The target was an addiction module toxin of the bacterial HicA family.

Target sequence: MSQRLPALNAREVERALAALGFEFHHQEGSHAVYKRAMDGKRIVVAKHGARSIPRGTLRAIIRQTGAPVEEFIANAR

Starting nanobody, numbered sequentially rather than by an antibody scheme: QVQLQESGGGLVQPGGSLRLSCAASGTIVGKYLMGWYRQAPGKERELVASIFFSNKTNYAESVEGRFTISRDNVKNTLYLQMNSLKPEDTAMYYCRDAKHKSWGQGTQVTVSS

Predicted structure:
Amino acid sequence: MSQRLPALNAREVERALAALGFEFHHQEGSHAVYKRAMDGKRIVVAKHGARSIPRGTLRAIIRQTGAPVEEFIANAR
Amino acid sequence: QVQLQESGGGLVQPGGSLRLSCAASGTIVGKYLMGWYRQAPGKERELVASIFFSNKTNYAESVEGRFTISRDNVKNTLYLQMNSLKPEDTAMYYCRDAKHKSWGQGTQVTVSS
């Protein structure tokens, strides 16, 4: 199983989060907070323009969702 | 319209087993993160098991090793196999899809001492 992450921007990440059950909860300064009602998990995404999210940050976001990497990526596209 | 229908509950003695089913219409079971919840009288609803499209599973500590979540994508059905049942497992059980926020009607599980 490949461990390489593609480049994803904030919109793509938000699409994956929505598919995995997260909803926008509120904005804290430059950070958007998402929550998933099913299990109470919380994810924070820094607002950036159209630029890709750093791969380390993306990896942490995916880990916090609990989803396998490939499932997250499939939902981002 | 999307409907989730739970079944398979009943009255069982401690140590017994039940298999719950969650049949879906108007949606595809397993397309999104799915879960089983339970709610006992006077308590908050709690997530007891969840399963991703890729079949990765998670369990509440109170049921790990005794409950198994699974699904059959051909039959469009989610399952919860419950073994070694205890009185504290007595609750109304619900299935839910992470994308569709409606609850099903539930199925009652009663474990009598």

All structures and outcomes described here were predicted by computation, and binding was never measured.

What the p.Ala98Ser mutant did to predicted binding, relative to the starting design as reference, was reduce it. Ala98, in the binder's CDR3, rested against Met38 in a target loop, and serine kept that contact. A polar hydroxyl may have suited the nonpolar methionine less well than a plain methyl group.

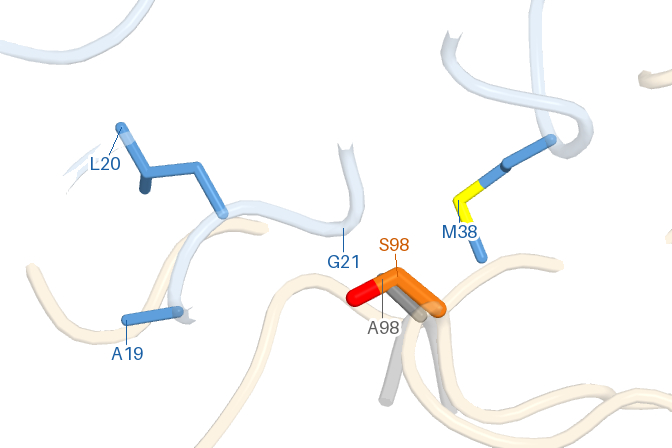
The p.Ala98Ser site near target Leu20 and Met38, with the old side chain in gray, the new one in orange and target residues in blue. Only one of the repeated predictions is pictured each time, with dashes for its possible hydrogen bonds; the text goes by what most predictions agree on, which may be fewer bonds.

The p.Phe52Val mutant was predicted to associate far less readily than the reference. In CDR2, the Phe52 ring lay against target Leu20, the Gly66–Ala67–Pro68 loop and Glu71. With valine, no reliable binding pose emerged, probably because so short a side chain could not span this largely nonpolar patch.

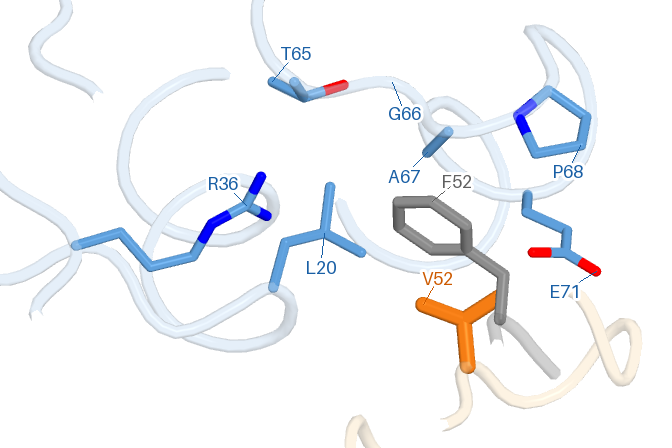
The p.Phe52Val site with target Leu20, Gly66, Ala67, Pro68 and Glu71.

For p.Leu33Tyr, the finding was that modelled binding deteriorated. Leu33, in CDR1, packed against target Arg36 and Met38. Tyrosine kept both and reached target Leu20, while binder Phe53 settled against target Glu71, but binder Ala98 lost its contact with Met38. The larger ring may have disturbed the fit around that methionine.

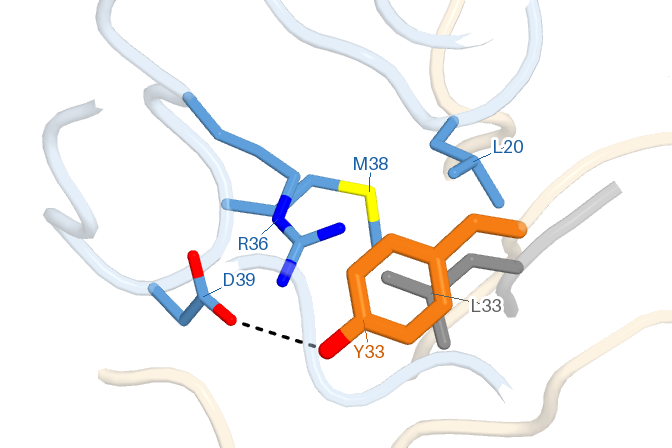
The p.Leu33Tyr site with target Leu20, Arg36 and Met38.

With p.Gly35Lys, binding was expected to be much poorer. Gly35, in CDR1, only grazed target Met38, and the mutant could not be placed on the target with confidence. Having no side chain, glycine plausibly left room for the methionine that a long, charged lysine would take away.

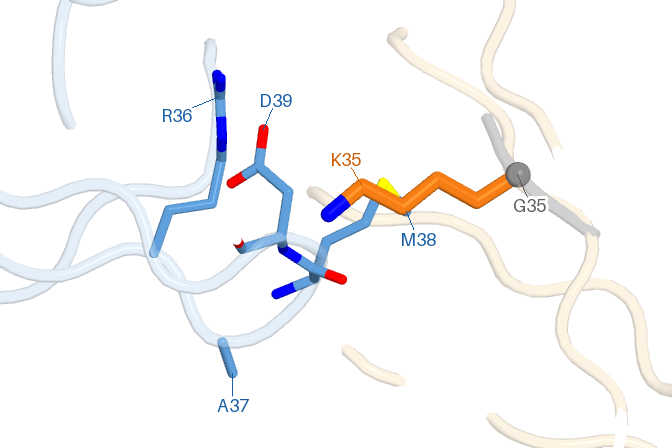
The p.Gly35Lys mutant laid onto the earlier design's pose, with target Arg36, Ala37, Met38 and Asp39.

The effect of p.Leu33Val on predicted binding was to reduce it sharply. Leucine's packing against target Arg36 and Met38 gave way to an uncertain pose. Valine is also hydrophobic, but it is shorter and branches next to the backbone, so it may have fallen short of those side chains.

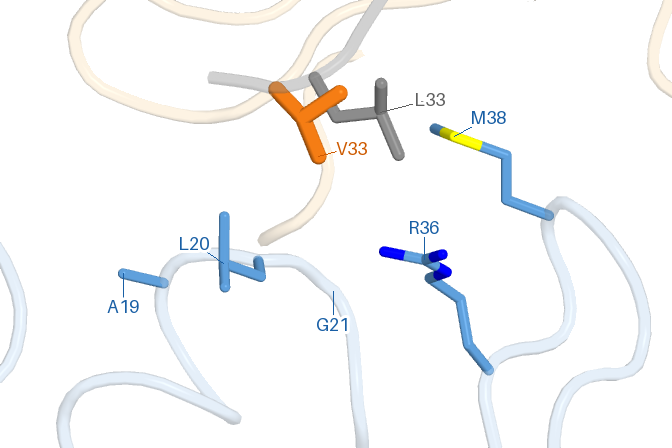
The p.Leu33Val site with target Leu20, Arg36 and Met38.

The p.Leu33Asn mutant was modelled as associating much less readily than the reference, and it yielded no dependable pose. Asparagine roughly resembles leucine in outline but ends in a polar amide, which was presumably a poor partner for target Met38 and the hydrocarbon stem of Arg36.

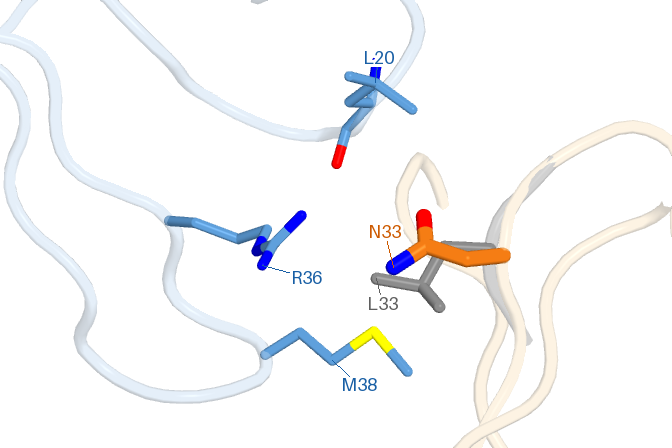
The p.Leu33Asn site beside target Leu20, Arg36 and Met38.

The result for p.Leu33Met was that predicted binding declined, though less than with valine or asparagine. Again the pose was too uncertain to assign contacts. Methionine offers nonpolar reach, but its flexible, unbranched chain may have matched target Arg36 and Met38 less precisely than leucine's forked tip.

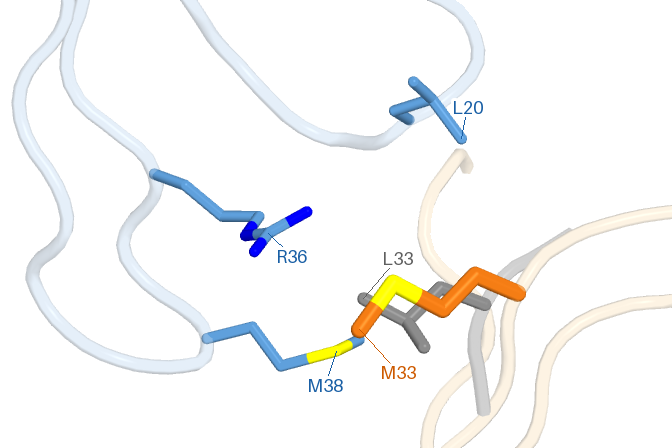
The p.Leu33Met site with target Leu20, Arg36 and Met38.

When p.Arg96Met was made, the expected binding was poorer. Arg96, in CDR3, only brushed target Ala37 and Met38. Methionine packed against Met38, and binder Phe53 gained contact with target Glu71. These additions did not explain the decline, although arginine may have had a role in supporting the binder's own loop.

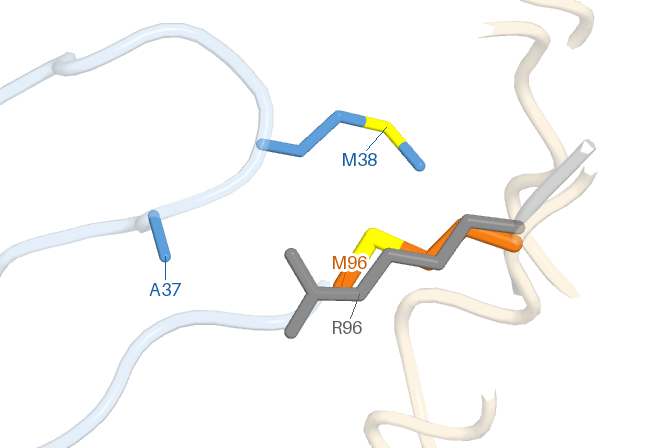
The p.Arg96Met site with target Ala37 and Met38.

What p.Leu33Ile did to modelled binding was weaken it greatly, leaving no trustworthy pose in place of the contacts with target Arg36 and Met38. Isoleucine matches leucine in size and hydrophobicity, which pointed to shape as the cause. Like valine, it branches next to the backbone.

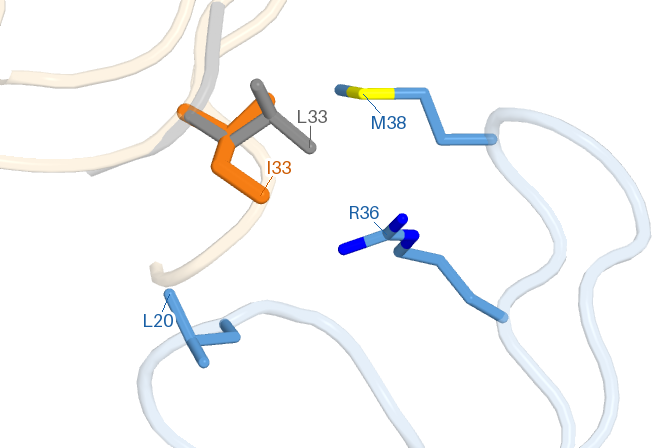
The p.Leu33Ile site with target Leu20, Arg36 and Met38.

The p.Lys56Arg mutant was predicted to engage the target far less readily than the reference. Lys56, in CDR2, hydrogen-bonded to the backbone of target Gly66 and lay along Pro68. Arginine preserved the charge but gave no convincing pose, suggesting that its broad guanidinium group fitted this loop less well than lysine's compact amine.

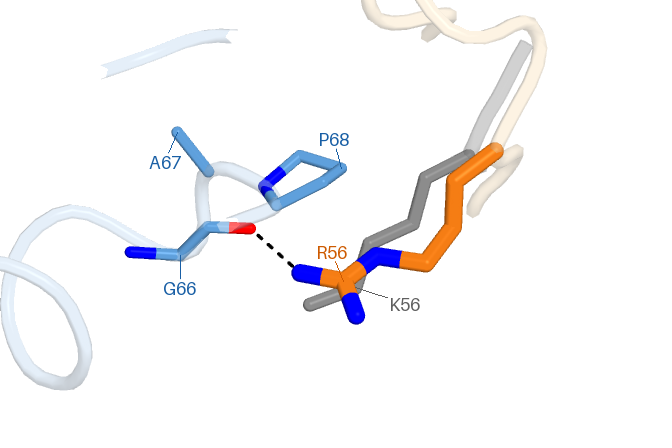
The p.Lys56Arg site with target Gly66, Ala67 and Pro68.

For p.Phe52Met, computed binding deteriorated, though less severely than with valine at this position. The mutant's placement was unreliable, so its contacts could not be read. A flexible chain probably replaced only part of the flat surface that phenylalanine presented to target Leu20 and the Gly66–Pro68 loop.

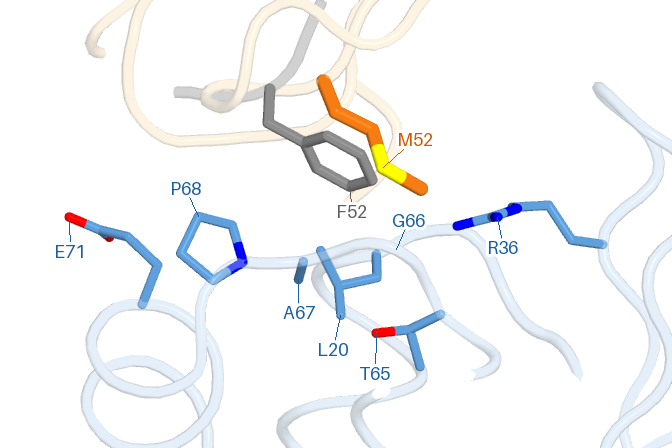
The p.Phe52Met site with target Leu20, Gly66, Ala67, Pro68 and Glu71.

With p.Met34Ile, binding was expected to be better, and this mutant became the reference. Both side chains at this CDR1 position made only marginal contact with target Met38, so the contacts did not account for the gain. The residue usually points into a nanobody's core, where isoleucine may have steadied the strand carrying Leu33 and Gly35.

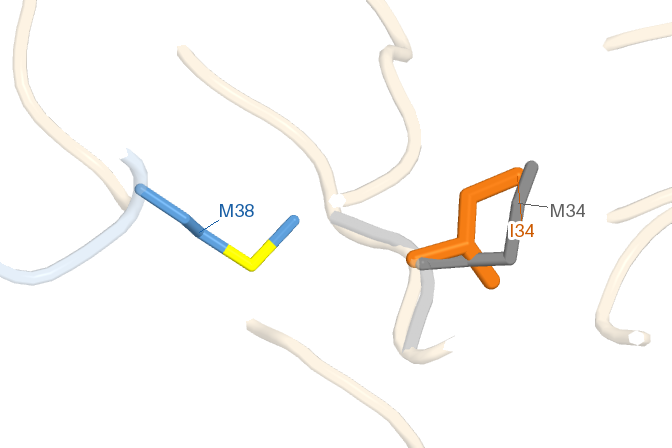
The p.Met34Ile site with target Met38.

The effect of p.Phe52Tyr, relative to the new reference, was to reduce predicted binding. Tyrosine retained all of phenylalanine's packing and added hydrogen bonds to target Arg36 and the backbone of Thr65 and Gly66. Binder Phe53 also came to rest against target Glu71. The cost of stripping water from the hydroxyl may have outweighed the new bonds.

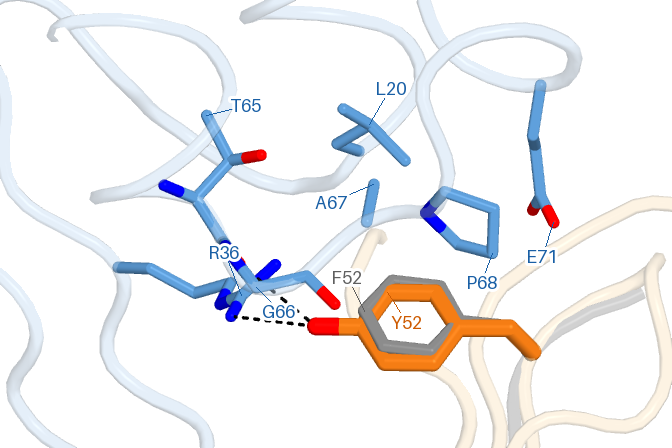
The p.Phe52Tyr site with target Leu20, Arg36, Thr65, Gly66, Pro68 and Glu71.

The p.Arg96Tyr mutant was predicted to associate much less readily than the reference. Arginine made only glancing contact with target Met38, yet tyrosine left the complex without a credible pose. Both replacements at position 96 removed a positive charge, which might have mattered, and the rigid ring may also have crowded the site.

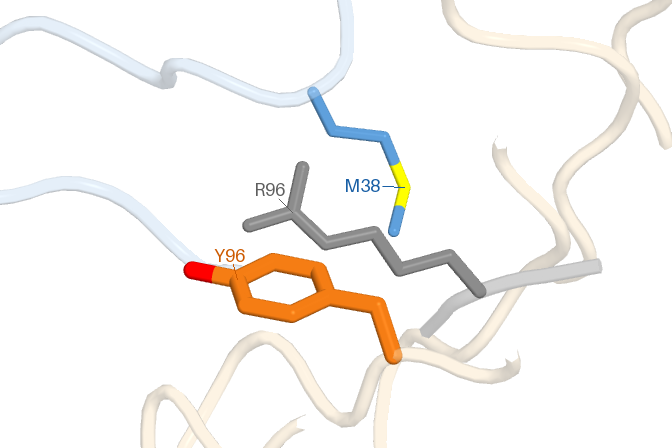
The p.Arg96Tyr site with target Met38.

The outcome for p.Ser50Lys was that modelled binding fell steeply. Ser50, in CDR2, sat just within reach of target Met38, and no well-defined pose was found with lysine. A long cationic side chain may have been hard to accommodate so near the methionine and the positively charged target Arg36.

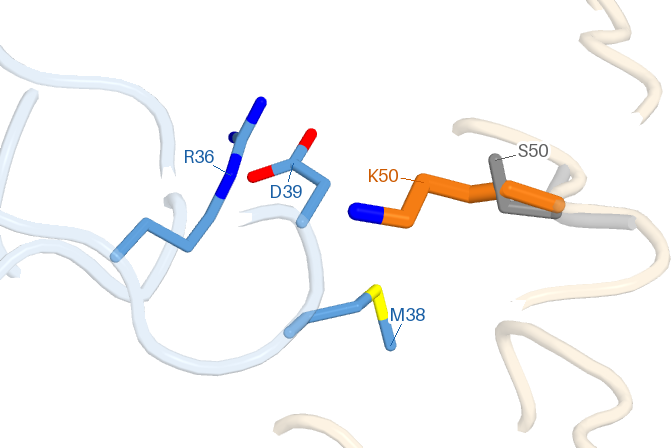
The p.Ser50Lys mutant laid onto the earlier design's pose, with target Arg36, Met38 and Asp39.

When p.Leu33Ile was made again, now alongside Ile34, the expected binding was much poorer. This time the contacts could be read. Isoleucine kept target Met38 but lost Arg36, and binder Ala98 also parted from Met38. This supported the inference that leucine's shape let it meet both target residues at once.

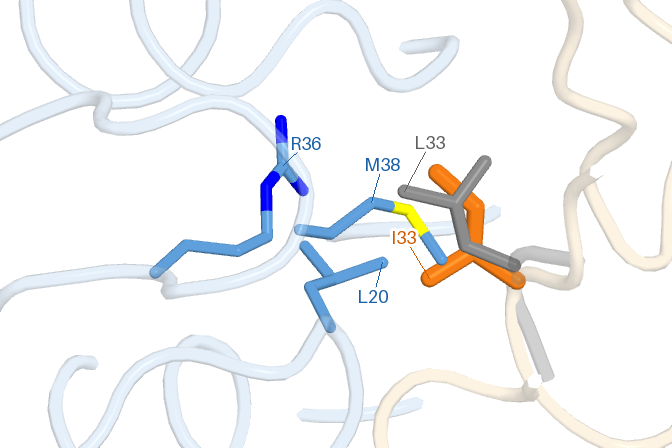
The p.Leu33Ile site in the Ile34 background, with target Leu20, Arg36 and Met38.

What p.Ser50Ala did to predicted binding was lower it greatly, and the pose became uncertain. Serine's slight contact with target Met38 did not explain this. Since alanine is smaller, crowding could not account for both results at position 50. The hydroxyl itself may have mattered, perhaps through hydrogen bonding within the binder.

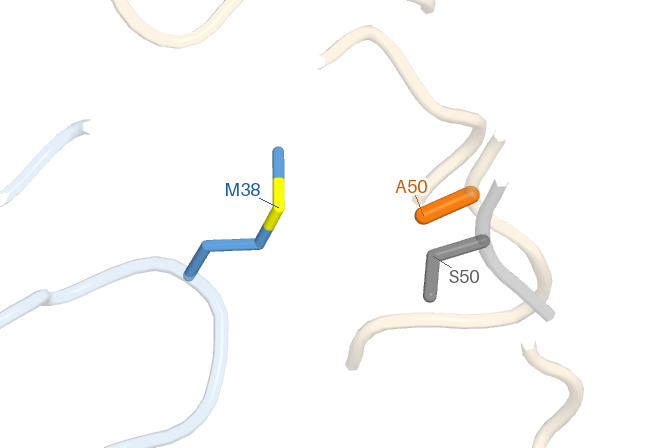
The p.Ser50Ala site with target Met38.

The p.Ser54Tyr mutant was predicted to associate more readily than the reference, and it was carried forward. Ser54, in CDR2, hydrogen-bonded to target Glu71 through both its side chain and its backbone. Tyrosine gave up the side-chain bond, kept the backbone one, and packed against target Pro68 and the helical Glu70 and Glu71. Covering the proline and the glutamate stems with a ring was apparently worth more than the lost polar contact.

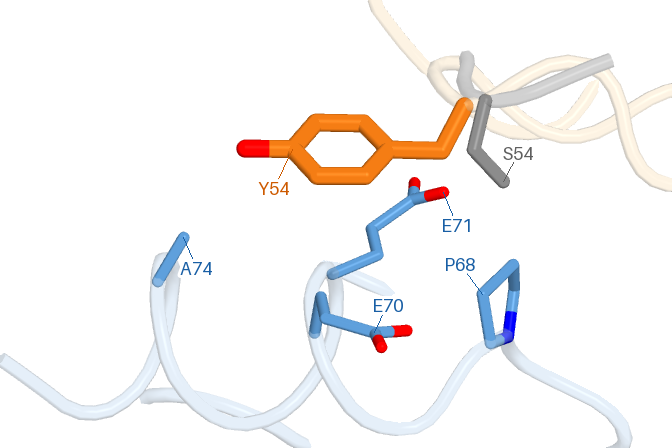
The p.Ser54Tyr site with target Pro68, Glu70, Glu71 and Ala74.

The best design overall was therefore p.Met34Ile + p.Ser54Tyr, which had a confidently modelled interface and was predicted to bind far better than the starting nanobody.

Final sequence: QVQLQESGGGLVQPGGSLRLSCAASGTIVGKYLIGWYRQAPGKERELVASIFFYNKTNYAESVEGRFTISRDNVKNTLYLQMNSLKPEDTAMYYCRDAKHKSWGQGTQVTVSS

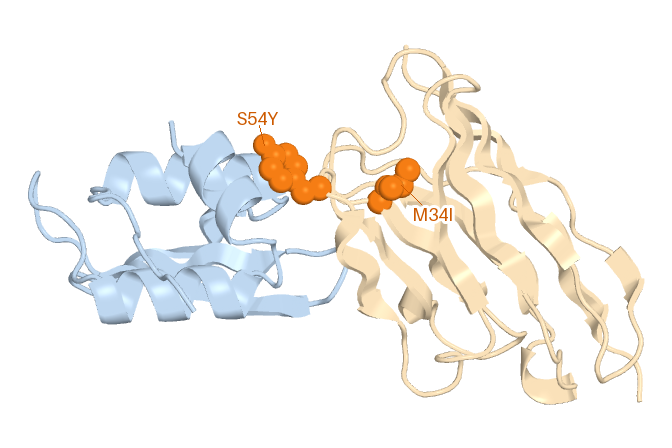
The whole final complex, with the target in pale blue, the binder in pale orange and the side chains of Ile34 and Tyr54 as orange spheres.

Taken together, the predictions favored a binder that gripped two main parts of this target. Around target Met38, they favored leucine at binder position 33, which also met Arg36, with Gly35, Ser50, Arg96 and Ala98 retained nearby and isoleucine at position 34. The binder's framework Tyr37 hydrogen-bonded to the Met38 backbone and joined Leu47 in packing against that residue, although neither was varied.

Along the target's Gly66–Glu71 stretch, the predictions favored phenylalanine at binder position 52, tyrosine at 54 and lysine at 56, with the backbone of Phe53 and Tyr54 hydrogen-bonding to Glu71. Binder Lys101, also untested, added a salt bridge to target Glu23.

The predictions disfavored lysine at binder position 35, either substitution tried at 50 or 96, and a smaller or more polar side chain at 52. Even conservative exchanges, such as isoleucine at 33 or arginine at 56, were computed to be costly. Extra contacts alone did not ensure better predicted binding, and the side chains that already fitted closely were best left in place.